Mutations in a minibinder against a Mycobacteriales toxin-antitoxin protein

The target was a protein from a Mycobacteriales toxin-antitoxin system, or possibly one domain of it.

Target sequence: MAGRPHKGDRALIQTRPFDEVLHLVIGRQHAAGIKELSPYLADVLAIHVGREDLVAELGQRQSLPLDQDTDDLLAPYPGRRTLVQTRPHREVWTAVHERQKSAGVSSVSQYVADVLAMHVGREDLVVELGRKEGLPLAM

Starting binder sequence: SLEEERQELLDDIAEFKQNIILTKESLAEKKELLRLVENGEIDIKKHPRYRTLYINEDDVKSAIAESIKNIDWFYDELKDAKAELAEVEAEIAQ

All structures and binding effects here were model predictions, and experiments might show otherwise.

The first mutant changed Asp76 to Thr and Ala81 to Val in the binder's third helix. Asp76 had formed a salt bridge with target Lys7, while Ala81 had no steady contact. Next to the parent, this mutant was predicted to bind worse. Neither new residue held the target, and binder Leu53 slipped off target Thr82. Small gains elsewhere apparently did not compensate.

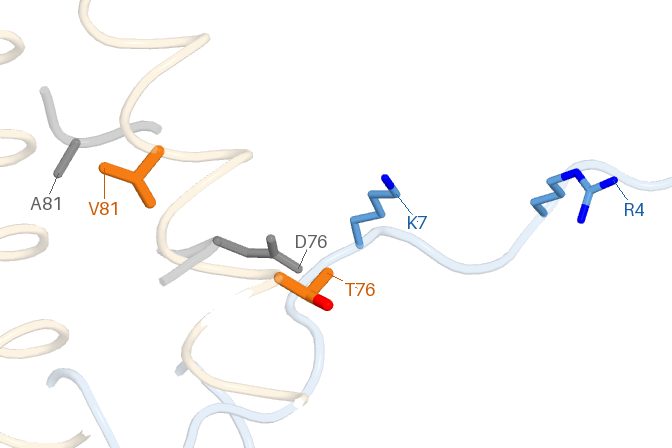
Asp76 to Thr and Ala81 to Val with target Arg4 and Lys7; close-ups show old side chains in gray, new ones in orange and target residues in blue. These views use one predicted model apiece and draw its polar contacts as dashes; the description keeps to bonds found in a majority of the models.

Arg49 to Thr, in the second helix, came with Phe74 to Leu, in the third. Arg49 had paired with target Asp19, hydrogen-bonded to Thr82 and packed against Tyr77 and Arg80, while Phe74 had rested on target Leu12 and Gln14. With these mutations, binding was expected to weaken. Thr49 only grazed the target and Leu74 kept just Leu12, so both side chains were probably too short.

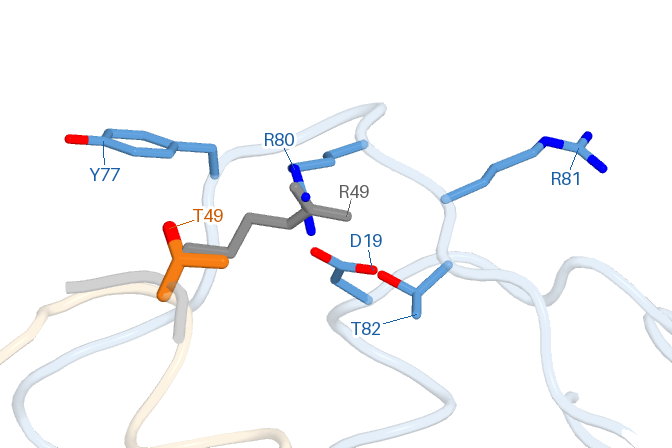
Arg49 to Thr with target Asp19, Tyr77, Arg80 and Thr82.

The next mutant combined Asp11 to Gln, a first-helix position without steady contact, and Thr52 to Leu, a second-helix position that had brushed target His23, Ile26, Leu73 and Leu74. As modelled, it seemed a weaker binder. Leu52 packed on His23, but the binder shifted, losing contacts that included the hydrogen bond from its Glu15 to target His97. The shift may have outweighed the new packing.

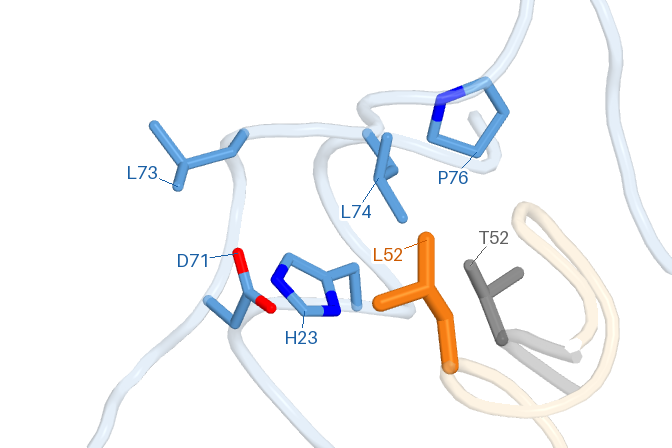
Thr52 to Leu with target His23, Leu73 and Leu74.

Asn19 to Ser, in the first helix, was paired with Asp76 to Ala. Asn19 had lightly touched target Gln14, and Asp76 had paired with target Lys7. In the predictions, this mutant was a large step backward. Ser19 gained a hydrogen bond to Gln14 and Ala76 lost the salt bridge, an exchange that hardly explained so large a drop.

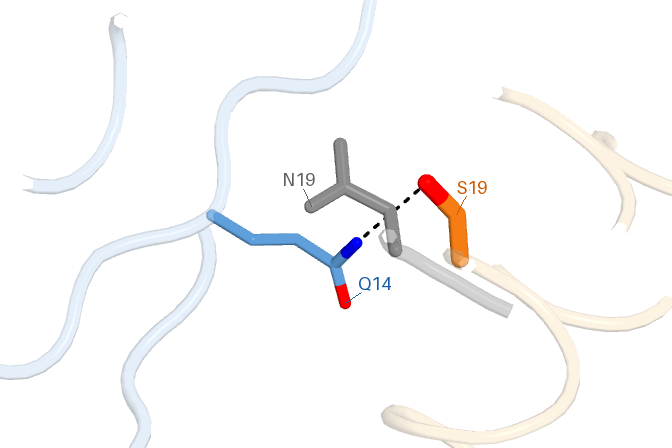
Asn19 to Ser with target Gln14.

Glu15 to Ser and Arg51 to Ala altered the first helix's hydrogen bond to target His97 and the second helix's packing on target Leu73. Compared with the parent, the mutant was predicted to bind far worse. No reliable binding arrangement emerged, and either shortened side chain could have been responsible.

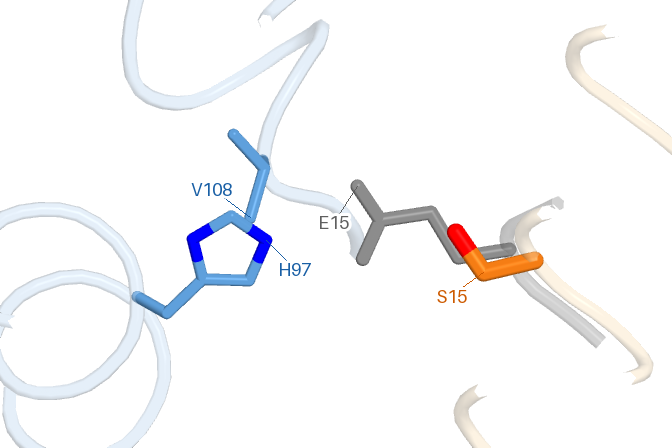
Glu15 to Ser with target His97 and Val108.

Asp11 to Ile and Asp12 to Asn changed neighbouring first-helix residues, neither in steady contact with the target. With both applied, binding was expected to weaken greatly. The binder could not be placed with confidence, a result the parent's contacts did not explain.

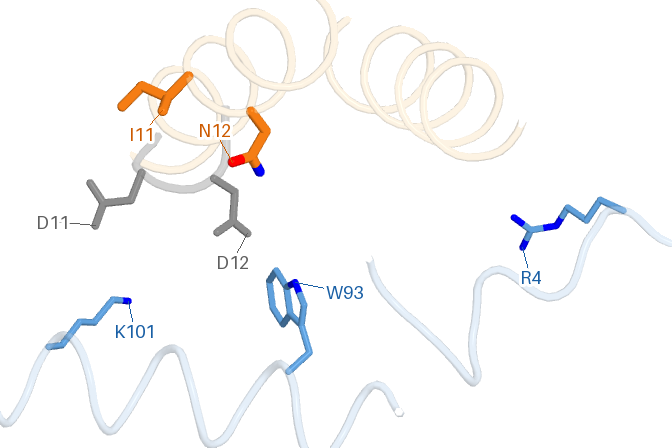
Asp11 to Ile and Asp12 to Asn with target Arg4, Trp93 and Lys101.

Thr52 to Ser trimmed the residue lying near target His23, and Glu66 to Ile replaced a third-helix residue salt-bridged to target Arg87. In the model, this seemed a much weaker binder. Its position was uncertain. Isoleucine cannot pair with arginine, which may have mattered, though the serine could also have contributed.

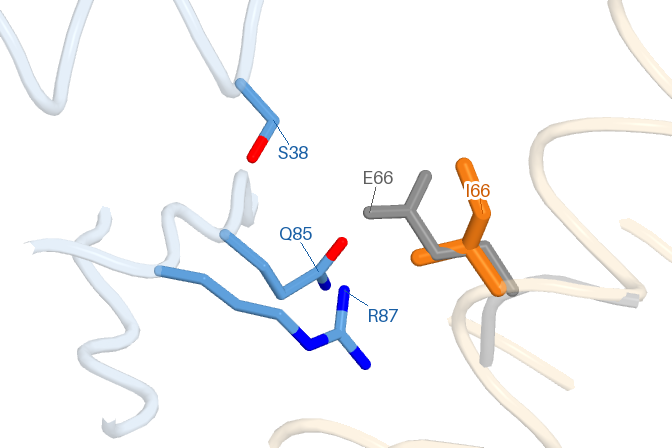
Glu66 to Ile, laid onto the parent's pose, with target Ser38, Gln85 and Arg87.

Pro48 to Val changed a loop residue that had packed on target Tyr77, and Arg49 to Glu reversed the charge facing target Asp19. The prediction was a large setback. The binder shifted, with Val48 on target Leu74 and Glu49 holding only Tyr77. Like threonine, glutamate could not replace arginine's salt bridge, and Asp19 may also have repelled it.

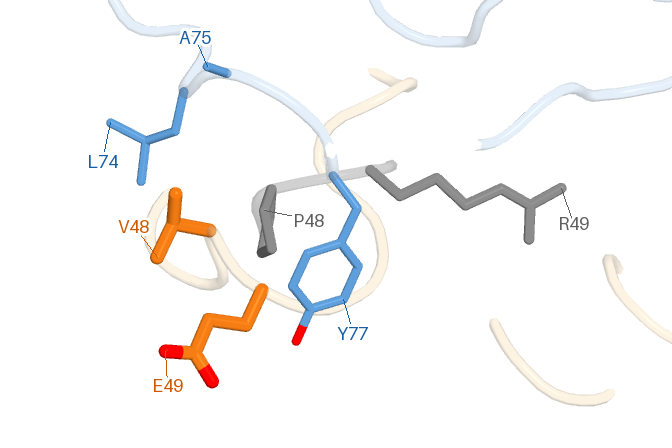
Pro48 to Val and Arg49 to Glu, with the parent laid onto the new pose, beside target Leu74, Ala75 and Tyr77.

Glu15 to Ser was next combined with Pro48 to Trp, altering the contacts with target His97 and Tyr77. Against the parent, predicted binding was far worse. No dependable pose was found. Serine may have fallen short of His97, or the loop may have needed proline's rigidity.

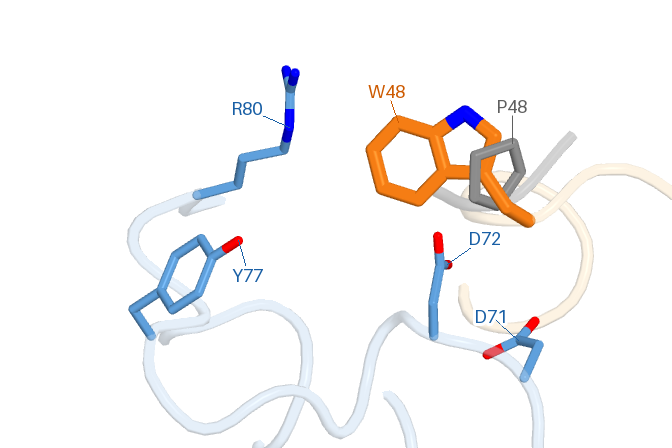
Pro48 to Trp with target Asp71, Asp72, Tyr77 and Arg80.

Leu53 to Phe enlarged a second-helix residue packed on target Leu22 and Thr82, while Glu87 to Val changed a third-helix residue without steady contact. With these mutations, binding was expected to stay about the same, and the parent was retained. Phe53 kept both contacts and reached target Ile26, suggesting room for a ring. Binder Asp76 lost its salt bridge with no evident net cost.

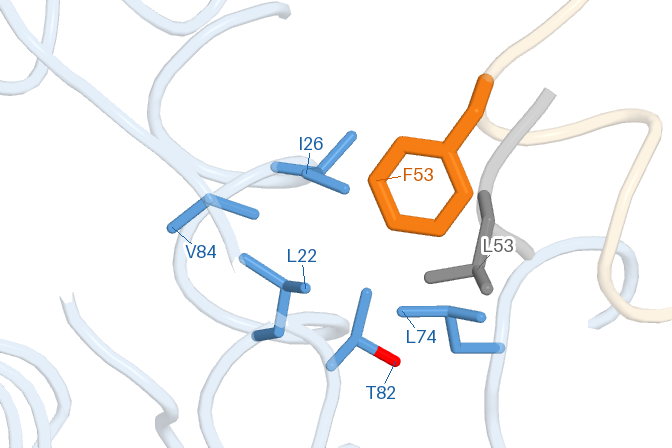
Leu53 to Phe with target Leu22, Ile26 and Thr82.

Glu15 to Asn came with Asn70 to Leu. Glu15 had bonded to target His97, and Asn70, in the third helix, had packed on target Leu12 and hydrogen-bonded to Arg87. The modelled mutant seemed a far weaker binder. It had no trustworthy pose, as with the earlier mutants lacking Glu15, which cast suspicion on that position.

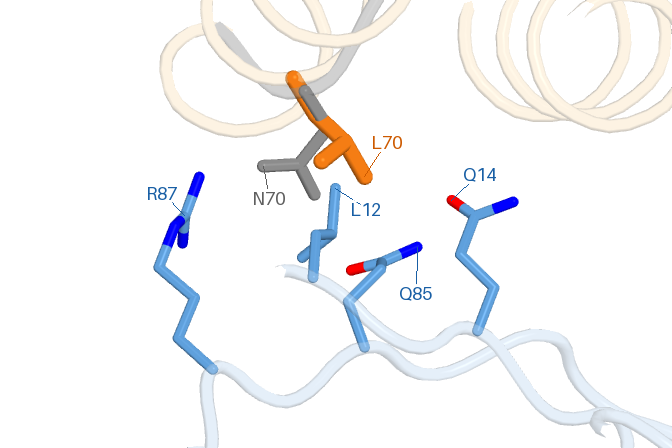
Asn70 to Leu, laid onto the parent's pose, with target Leu12, Gln14, Gln85 and Arg87.

Asp12 to Asn, at a position without steady contact, was combined with Leu53 to Tyr, facing target Leu22 and Thr82. The predictions showed little difference, and the parent stayed. Tyr53 packed on target Leu22 and Ile26, again fitting a ring there. Asn12 skimmed target Trp93 and His97; its tolerance here pointed toward Ile11 as the earlier difficulty.

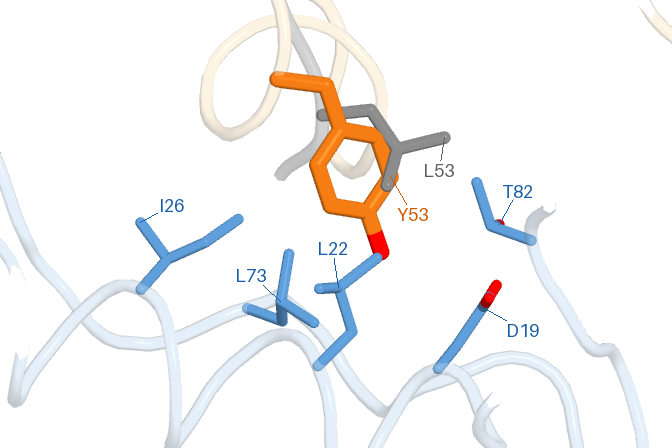
Leu53 to Tyr with target Leu22, Ile26 and Thr82.

Thr23 to Ala changed a first-helix residue hydrogen-bonded to target Gln14, and Thr52 to Leu enlarged the one near target His23. Next to the parent, this mutant was predicted to bind better, and it became the new parent. Leu52 packed on target His23 and Leu73, Ala23 made only slight contact, and binder Asn70 engaged target Gln85. The Asp76 salt bridge disappeared again. Added nonpolar packing plausibly helped, but Leu52 had fared worse alongside Gln11, so any benefit depended on its partner.

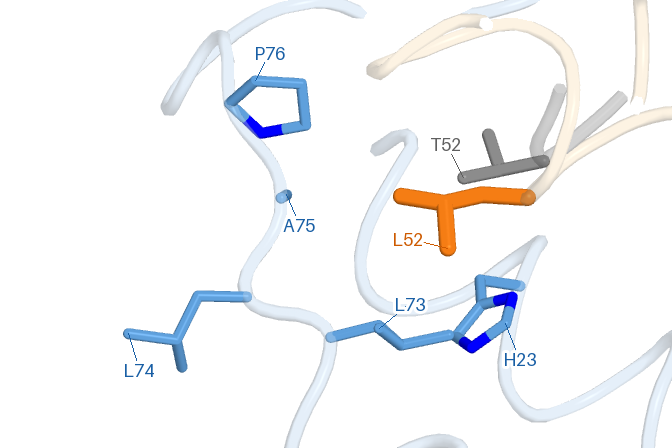
Thr52 to Leu with target His23, Leu73 and Leu74.

Leu53 to Lys and Ser67 to Asp put charges where the second helix had packed on target Leu22 and the third had grazed target Gln85. With both applied, binding was expected to weaken sharply. Asp67 hydrogen-bonded to Gln85, but Lys53 left Leu22. A patch that accepted leucine, phenylalanine and tyrosine was probably too nonpolar for lysine.

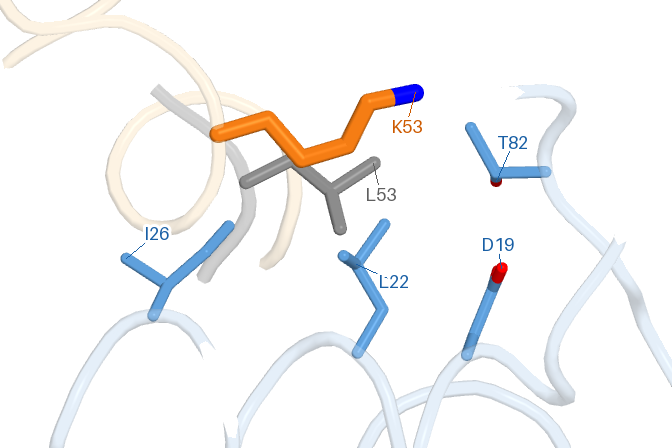
Leu53 to Lys with target Asp19, Leu22, Ile26 and Thr82.

Ala23 to Thr restored the original residue near target Gln14, and Asn70 to Leu replaced one holding target Leu12, Gln85 and Arg87. As modelled, the mutant seemed about equal to the parent, which was kept. The binder shifted, Thr23 bonded to Gln14 again, and Leu70 made only faint contact. New interactions, including a salt bridge from binder Asp11 to target Lys101, may have offset the losses. Asn70 thus appeared replaceable.

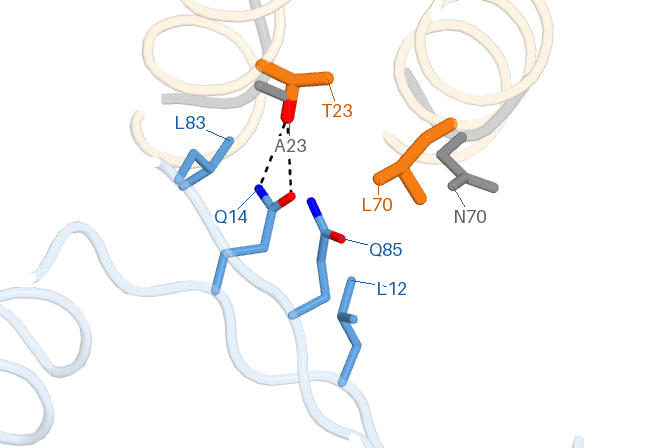
Ala23 to Thr and Asn70 to Leu, with the parent laid onto the new pose, beside target Leu12, Gln14, Leu83 and Gln85.

Ile55 to Met changed a loop residue without steady contact, and Phe74 to Tyr added a hydroxyl to the ring on target Leu12 and Gln14. In the predictions, this was an improvement, and both mutations were carried forward. Met55 packed on target His30, perhaps because its unbranched chain reached farther, while Tyr74 preserved the ring's contacts. Their contributions could not be separated.

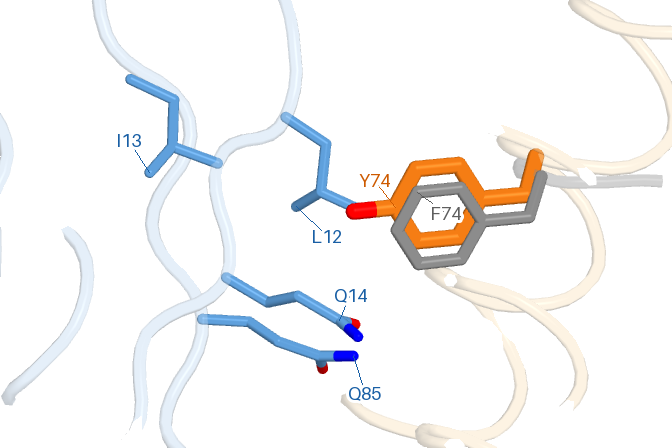
Phe74 to Tyr with target Leu12, Gln14 and Gln85.

Asn19 to Ile was paired with Asp80 to Asn, in the third helix. Asn19 now packed on target Gln14 and bonded to it through the backbone, while Asp80 barely reached target Arg4. Relative to the parent, the mutant was predicted to bind far worse. Ile19 packed on target Leu12 and Gln14, but the backbone bond vanished and the binder shifted, pulling its Ser26 off target Leu83. Since serine had also fared badly, this site may have needed asparagine's particular shape and polarity.

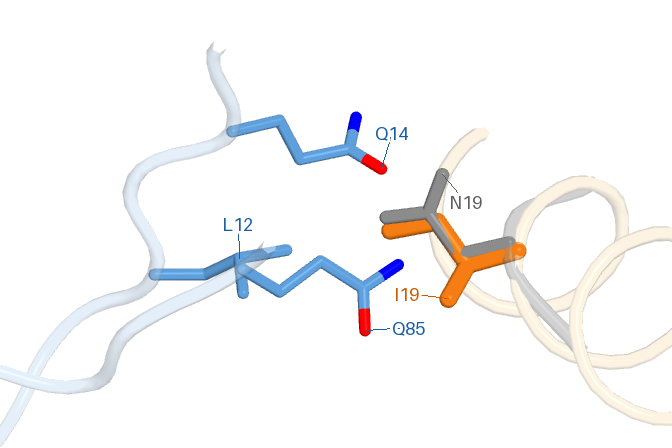
Asn19 to Ile, with the parent laid onto the new pose, beside target Leu12, Gln14 and Gln85.

Glu15 to Arg was combined with Glu87 to Asp. Glu15 only grazed target His97 in this parent, and Glu87 had no steady contact. With these mutations, a large loss of binding was expected. No convincing pose emerged. The change at 87 was conservative, so the charge reversal at 15 was the likelier cause.

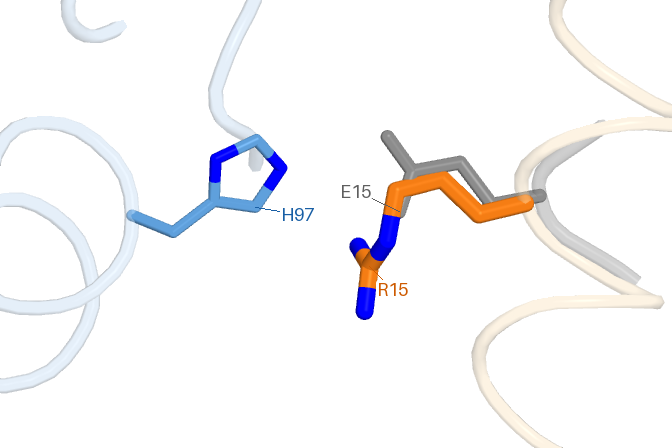
Glu15 to Arg, laid onto the parent's pose, with target His97.

Leu22 to Phe, in the binder's first helix, came with Asp80 to Leu. The leucine had brushed target Gln14 and Leu83, and the aspartate target Arg4. The modelled mutant seemed a stronger binder and became the parent. Phe22 touched target Gln14, Arg16 and Leu83 only lightly, and Leu80 had no steady contact. Elsewhere, binder Glu15 regained its bond to target His97 and binder Phe16 packed on target Trp93, suggesting an indirect gain from a better-seated first helix.

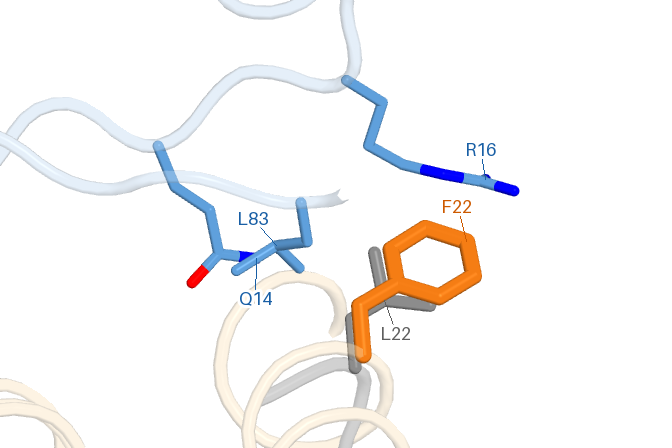
Leu22 to Phe with target Gln14, Arg16 and Leu83.

That mutant was the best overall and was predicted to bind far better than the starting design, with a confidently modelled interface. It carried Leu22 to Phe, Thr23 to Ala, Thr52 to Leu, Ile55 to Met, Phe74 to Tyr and Asp80 to Leu.

Final binder sequence: SLEEERQELLDDIAEFKQNIIFAKESLAEKKELLRLVENGEIDIKKHPRYRLLYMNEDDVKSAIAESIKNIDWYYDELKLAKAELAEVEAEIAQ

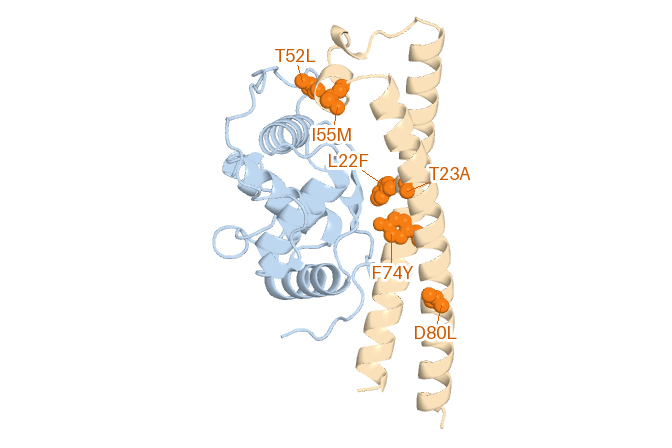
The final complex, with the target in pale blue, the binder in pale orange and side chains that differ from the start as orange spheres.

For this target, the predictions favored retaining polar anchors on the binder: Glu15 at target His97, Asn19 at target Gln14, and Arg49 at target Asp19 and Thr82. Around these they favored nonpolar or aromatic packing: Phe16 on target Trp93, Leu52 on target His23 and Leu73, leucine or a ring at 53 on target Leu22, Met55 on target His30, and the rings of Trp73 and Tyr74 on target Leu12. Binder Asn70 and Glu77 added polar contacts with target Arg87 and Arg90, respectively, although Asn70 could be replaced in one setting and the Asp76 salt bridge appeared dispensable.

The predictions argued against replacing Glu15, Asn19, Pro48 or Arg49, against lysine at 53, and against losing the ring at 74. Because every mutant carried two changes, these preferences remained inferences, best supported where several mutants at one position agreed.